Tuning a nanobody against ribosomal protein uL22

A glutamate stood out at this site on uL22, a protein of the large ribosomal subunit, because it placed a negative charge amid a helix's greasy methionine, isoleucine and phenylalanine. A 114-residue nanobody was modelled across that patch. All structures and outcomes here were computed rather than measured, with each change judged from the predicted interface.

Target sequence: METKAKLKYARISPRKVRRVTDVIKGKKAGDAMINLEFLPHRGSKIVAKILKSAMANAEQKKVADPESMKVSGVFVDQGPTMKRMKPRAMGRADTIRKRSSHITVILEE

Starting nanobody: QVQLVETGGGLVQPGGSLRLSCTASGFISRYDLMTWYRQAPGKQRELVAVITSSGSSTNYTDSVRGRFTISRDNTKNMVYLQMNSLKPEDTAVYYCNVEFSESWGQGTQVTVSS

Numbering runs sequentially along each chain, without an antibody scheme. A script made each design from the best one so far, the incumbent, which stayed in place unless beaten.

1. Y31R+L33V+N59T changed the binder's first two loops, CDR1 and CDR2. Its Tyr31 had lain against target Lys52, Met55, Ala56, Pro66 and Glu67, its Leu33 against target Met33, Ile34 and Glu37, and its Asn59 against target Ile34 and Phe38. The bottom line was far poorer predicted binding. No reliable pose emerged, so contacts could not explain the loss.

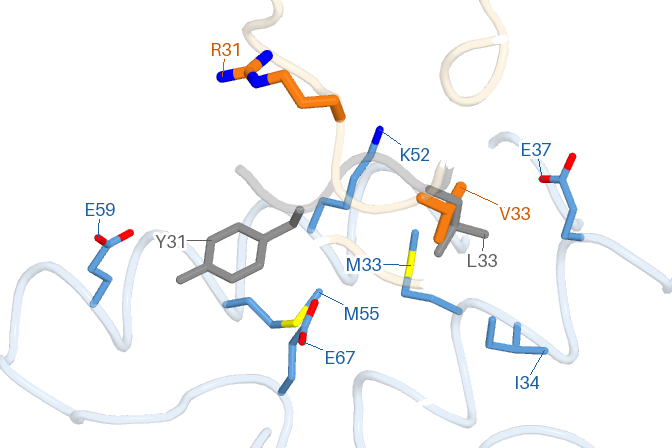
Y31R and L33V laid onto the earlier pose, with old side chains gray, new ones orange and target residues, including Met33, Ile34 and Met55, blue. Each close-up shows one of several predicted models, with close polar atoms joined by dashes; only those that persist from model to model count as bonds in the text.

2. Y31F+I51L+S53T altered binder Tyr31, which had hydrogen-bonded to target Glu59, and two CDR2 residues: Ile51, without a steady contact, and Ser53, which grazed target Glu67. Once these were in the sequence, predicted affinity was far lower. The complex could not be modelled confidently, and no single substitution could be blamed.

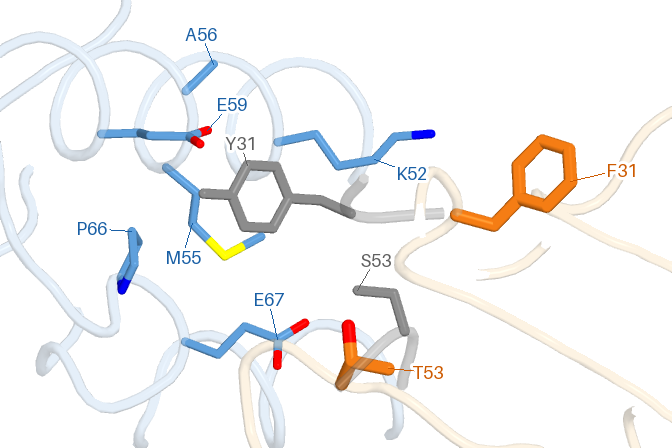
Y31F and S53T laid onto the earlier pose, near target Met55, Glu59 and Glu67.

3. S56G+E99Q replaced CDR2's Ser56, which brushed target Glu67, and CDR3's Glu99, which formed a salt bridge with target Lys52 but sat close to target Glu37. The variant looked like a better binder in the prediction and became the incumbent. Binder Gln99 hydrogen-bonded to that Glu37, binder Ser29 picked up Lys52, and the new glycine made no steady contact. Relief of charge repulsion was the likely reason, though neither substitution was tried alone.

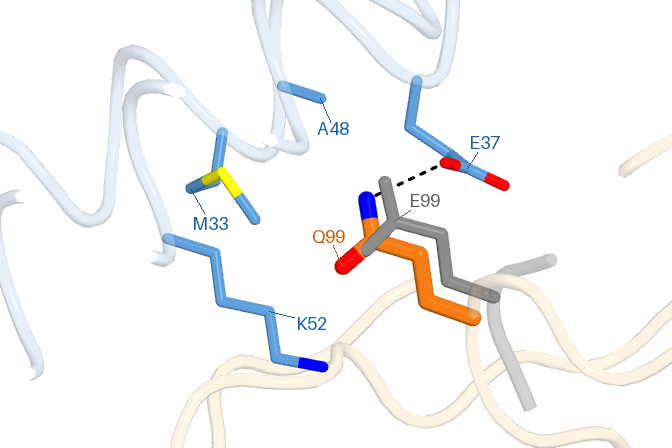
E99Q beside target Glu37 and Lys52.

4. Y31F, alone this time, removed the hydroxyl from the binder tyrosine that hydrogen-bonded to target Glu59. The bottom line was improved predicted binding, and Phe31 was carried forward. Its ring still covered target Met55, Ala56, Glu59, Pro66 and Glu67. This largely nonpolar patch may not have repaid the cost of stripping water from a hydroxyl. The result also suggested that design 2 had suffered from its CDR2 substitutions or from the combination.

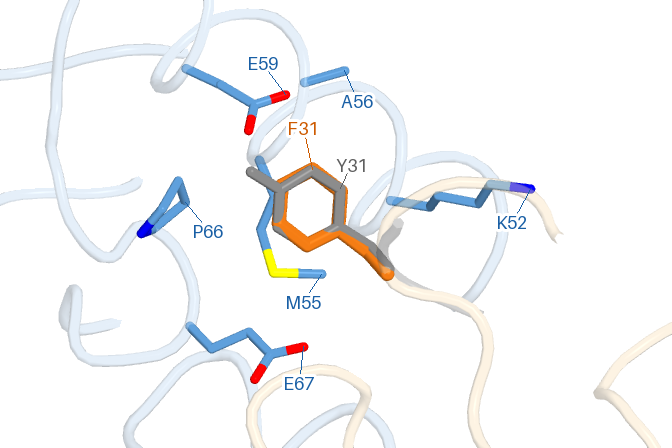
Y31F among target Met55, Ala56, Glu59 and Pro66.

5. R30Q+T52K+S53A replaced binder Arg30, salt-bridged to target Glu59; binder Thr52, resting on target Gly30 and Ile34; and binder Ser53, whose backbone bonded to target Glu67. Once all three were in, expected affinity was much lower. There was no trustworthy pose to inspect, leaving a lost charge pair and an oversized lysine as untested explanations.

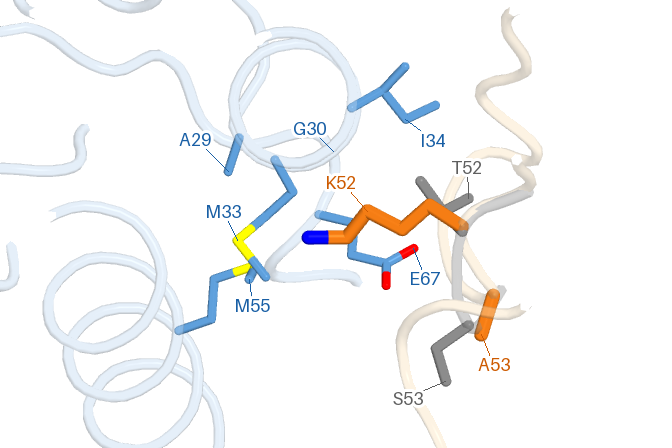
T52K and S53A laid onto the earlier pose, near target Gly30, Ile34 and Glu67.

6. F31Y+L33P+Q99R changed binder Phe31 on the target's Met55 patch, binder Leu33 on target Met33, Ile34 and Glu37, and binder Gln99, bonded to that Glu37. The modelled variant looked like a worse binder than the incumbent. The arginine gained a salt bridge to target Glu37 and hydrogen bonds to target Ser44 and the Leu36 backbone, while the proline touched only target Met33. Restoring tyrosine probably contributed, given design 4, but the other effects could not be separated.

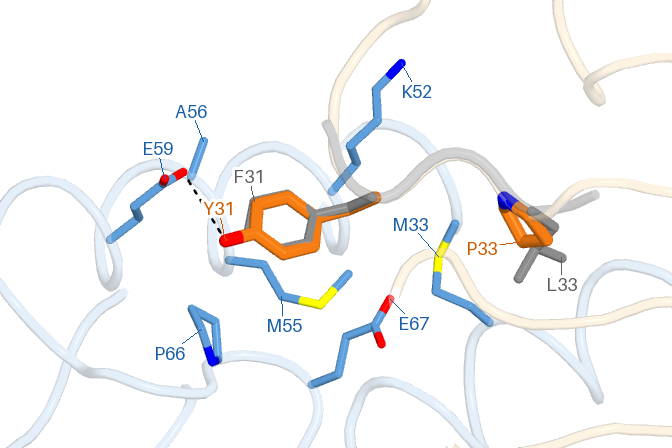
F31Y and L33P with target Met33, Met55 and Glu59.

7. S53D+F100Y replaced binder Ser53, with its backbone bond to target Glu67, and CDR3's Phe100, which leaned on target Lys45, Ala48 and Lys49. The bottom line was poorer computed binding. Binder Asp53 kept the backbone bond but put one acid beside another, and binder Tyr100 lost touch with target Ala48. Either repulsion or looser packing could have been responsible.

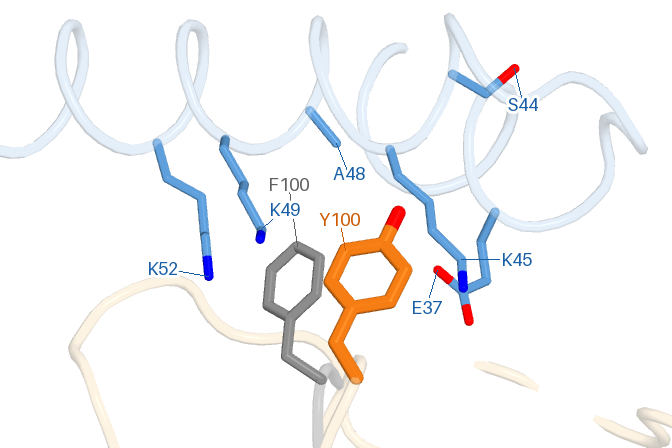
F100Y near target Lys45, Ala48 and Lys49.

8. S29E+F31L+S57T exchanged the binder's ring on the target's Met55 patch, along with its Ser29 and Ser57, hydrogen-bonded to target Lys52 and Asp31 respectively. With these in the sequence, predicted affinity was lower. Binder Glu29 formed a salt bridge with Lys52, but the leucine did not reach target Pro66 or Glu67, and the threonine traded the Asp31 bond for contact with target Ile34. Those losses apparently outweighed the new charge pair.

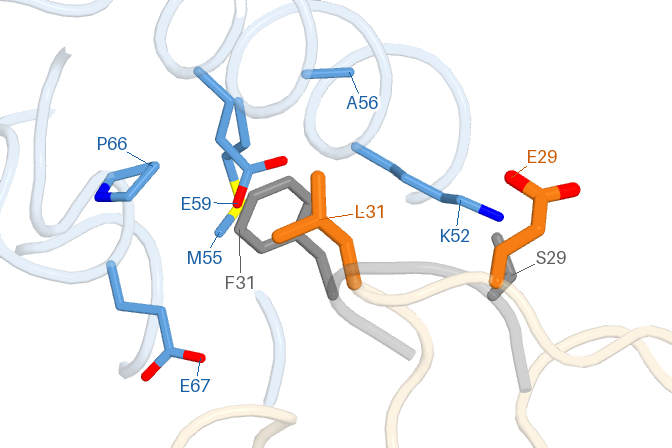
F31L and S29E with target Lys52, Met55 and Pro66.

9. T52F put a ring in place of binder Thr52, which sat against target Gly30 and Ile34. In the model, this looked like a weaker binder than the incumbent. The phenylalanine reached target Met33, Met55 and Glu67, but binder Ser53 and Ser54 lost their backbone hydrogen bonds to that glutamate. The added bulk seemed to pry the loop from its polar anchor.

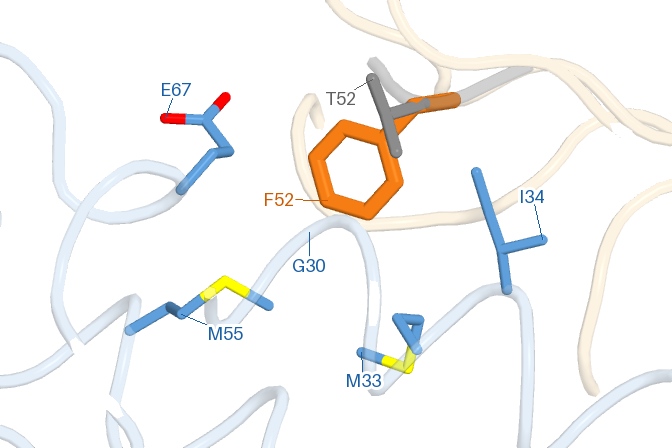
T52F among target Gly30, Met33, Met55 and Glu67.

10. T52K+T58F changed the same threonine, plus binder Thr58, which only skimmed target Ile34. The bottom line was much poorer predicted binding. The lysine kept the threonine's contacts and formed a salt bridge with target Asp31, while the phenylalanine found no steady partner. However, binder Ser57 lost its bond to Asp31 and binder Leu33 left target Met33, hinting that a long side chain here disturbed its neighbours.

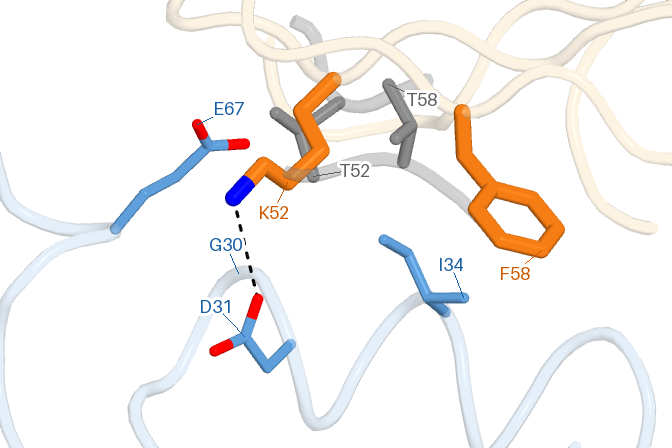
T52K and T58F near target Gly30, Asp31 and Ile34.

11. S29V+L33Y replaced CDR1's Ser29, bonded to target Lys52, and its Leu33, set against target Met33, Ile34 and Glu37. Once both were in, computed affinity fell sharply. The valine made no lasting contact. The tyrosine stretched to target Gly30 and bonded to target Glu67, which lost its link to the binder's Ser54 backbone. Crowding near CDR2 was a plausible cause, as was the missing serine bond.

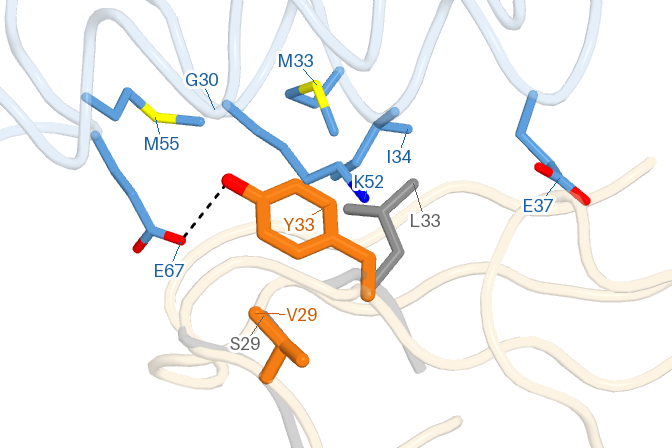
L33Y and S29V with target Met33, Lys52 and Glu67.

12. T35I+V50N+F100R involved all three loops. Binder Thr35 had grazed target Glu37, binder Val50 had covered target Ile34 and Phe38, and binder Phe100 had lain along target Lys45, Ala48 and Lys49. The variant looked like a poorer binder in the prediction. The isoleucine met Glu37 and the asparagine bonded to the Ile34 backbone, but the arginine gave up the ring's packing and approached target Lys52. Like charges, lost packing or an amide on a greasy surface may each have cost something.

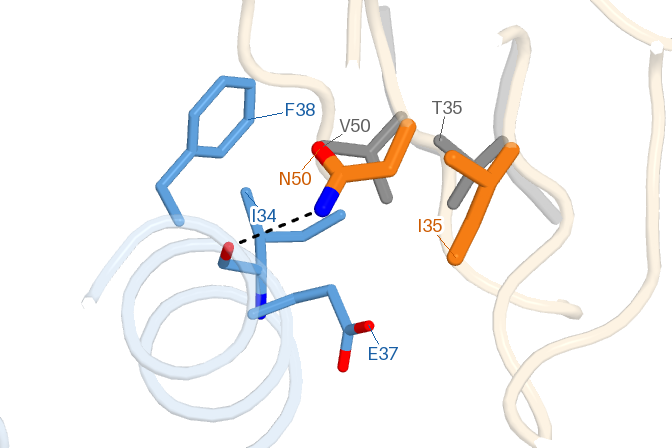
V50N and T35I against target Ile34, Glu37 and Phe38.

13. S29Q+F31H changed the binder serine bonded to target Lys52 and the ring spanning the target's Met55 patch. The bottom line was weaker expected binding. The glutamine preserved the Lys52 bond. The histidine bonded to target Glu59 but rested only on target Met55 and Pro66. As with tyrosine, a polar bond here seemed to be worth less than phenylalanine's broad nonpolar face.

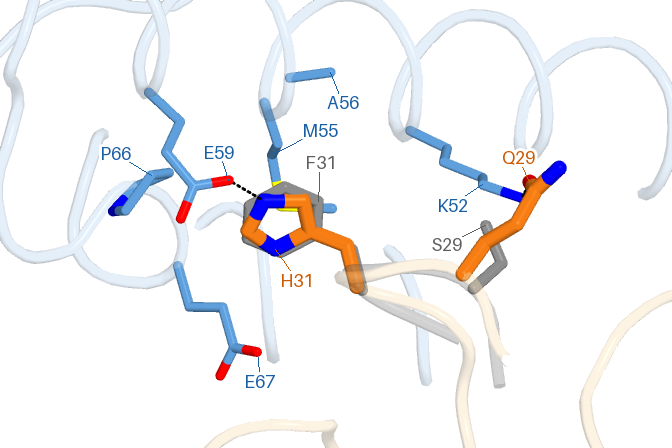
F31H and S29Q near target Lys52, Met55, Glu59 and Pro66.

14. D32T+L33P+T52S replaced binder Asp32, salt-bridged to target Lys52; binder Leu33, on target Met33, Ile34 and Glu37; and binder Thr52, on target Gly30 and Ile34. Once these were in, predicted affinity was higher, and this became the incumbent. Binder Thr32 hydrogen-bonded to Lys52, binder Pro33 rested on Met33 and Ile34, and binder Ser52 bonded to target Glu67. The binder's Thr35, Tyr37 and Val50 closed around target Glu37, although its Gln99 let go of it. More compact residues may have let the surfaces settle together, but the credit belonged to the trio.

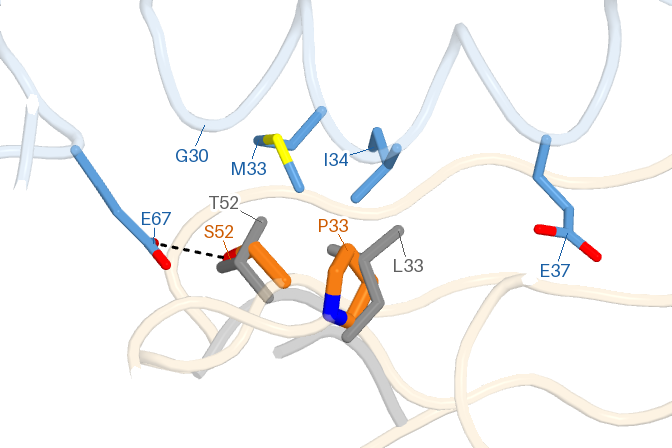
L33P and T52S with target Met33, Ile34 and Glu67.

15. T32N+I51L+S54N altered binder Thr32, bonded to target Lys52; binder Ile51, just reaching target Ile34; and binder Ser54, holding target Glu67 by backbone and side chain. The modelled variant looked like a worse binder than the incumbent. Binder Asn54 kept the backbone bond and reached target Asp65, but side-chain bonds to Glu67 from binder positions 52 and 54 vanished, and binder Asn32 scarcely met Lys52. The thinner polar network probably explained the drop.

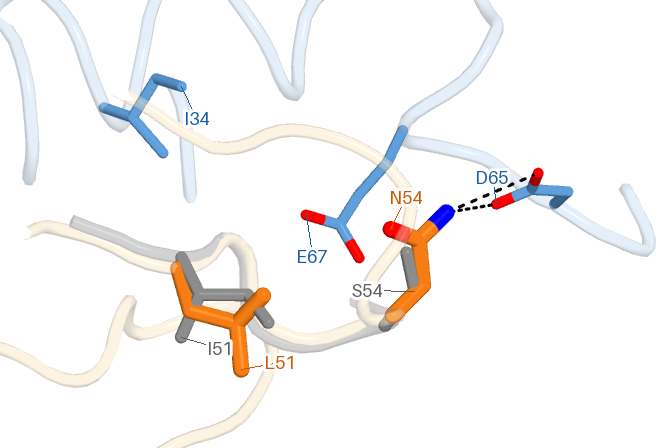
S54N and I51L near target Ile34, Asp65 and Glu67.

16. S57E replaced binder Ser57, which nestled against target Gly30, Asp31 and Ile34 and hydrogen-bonded to the aspartate. The bottom line was essentially unaffected predicted binding, so the serine stayed. The glutamate kept the packing and formed a salt bridge with target Lys28, a gain perhaps cancelled by the lost hydrogen bonds and the nearby charge of target Asp31.

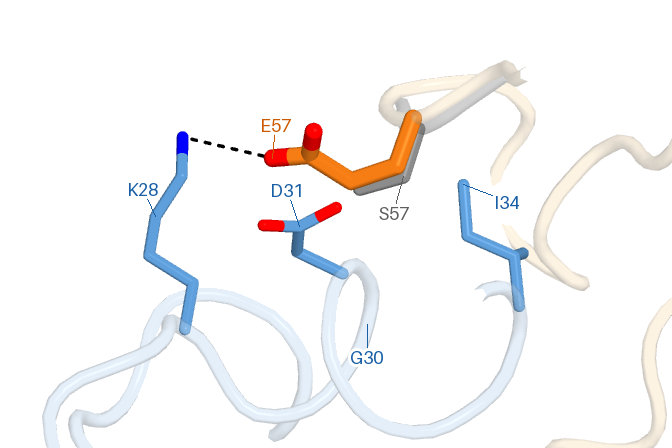
S57E beside target Lys28 and Asp31.

17. S52I exchanged binder Ser52, hydrogen-bonded to target Glu67, for a branched hydrocarbon. With it in the sequence, predicted affinity was far lower. The isoleucine pressed on target Met33, Ile34 and Glu67 but could not supply the hydrogen bond. Binder Pro33 also left Ile34, and binder Ser57 lost its bond to the target's Asp31 backbone. Again, this position appeared to have little room for bulk.

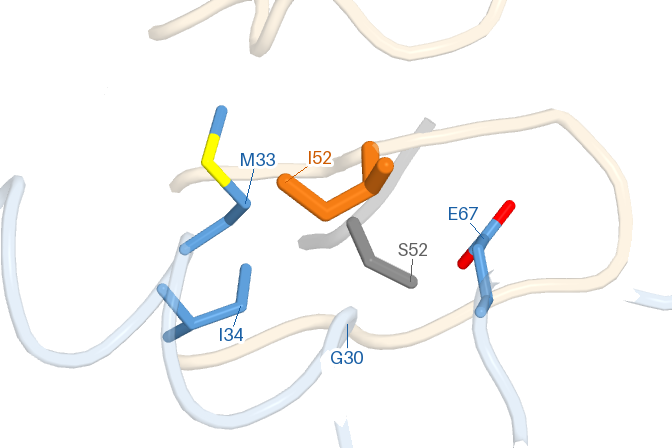
S52I among target Met33, Ile34 and Glu67.

The best overall was design 14, carrying Y31F+D32T+L33P+T52S+S56G+E99Q. It had a confidently modelled interface and was predicted to bind far better than the starting nanobody.

Final sequence: QVQLVETGGGLVQPGGSLRLSCTASGFISRFTPMTWYRQAPGKQRELVAVISSSGGSTNYTDSVRGRFTISRDNTKNMVYLQMNSLKPEDTAVYYCNVQFSESWGQGTQVTVSS

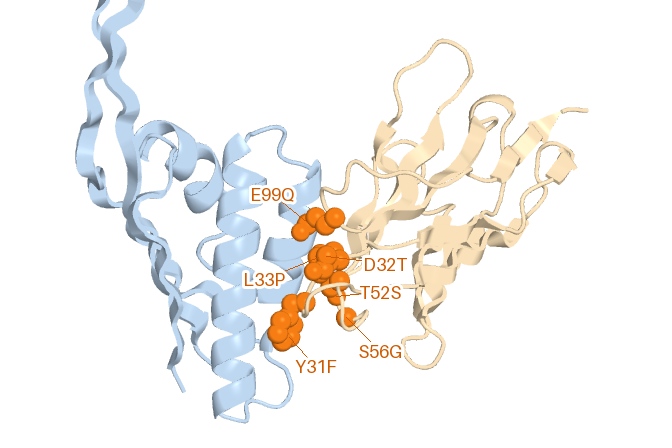
The final complex, with the target pale blue, the binder pale orange and side chains that differ from the start as orange spheres.

The predictions favored a binder that covered the target's nonpolar patches without crowding them. At binder position 31, phenylalanine suited the surface around target Met55 and Pro66: it beat tyrosine directly, and designs carrying leucine, histidine or arginine there all fell behind. Binder Pro33, Leu47 and Val50 together covered target Met33, Ile34 and Phe38, while binder Phe100 lay against target Lys45 and Ala48.

Around that core, the predictions mostly favored neutral hydrogen-bonding partners for the target's charges. Binder Ser29 and Thr32 served target Lys52, binder Ser52, Ser54 and the Ser53 backbone held target Glu67, and binder Ser57 met target Asp31. Target Glu37 took a bond from the framework's Tyr37 and appeared to prefer glutamine to another acid at binder position 99. The salt bridge that remained joined binder Arg30 to target Glu59.

The clearest thing to avoid was bulk at binder position 52, where every design with phenylalanine, lysine or isoleucine was predicted to bind worse. Tyrosine at binder position 33, an acid at 53 and replacements for Phe100 were also suspect, though tried only in combination. New salt bridges brought no predicted gain in designs that also gave up existing packing or hydrogen bonds.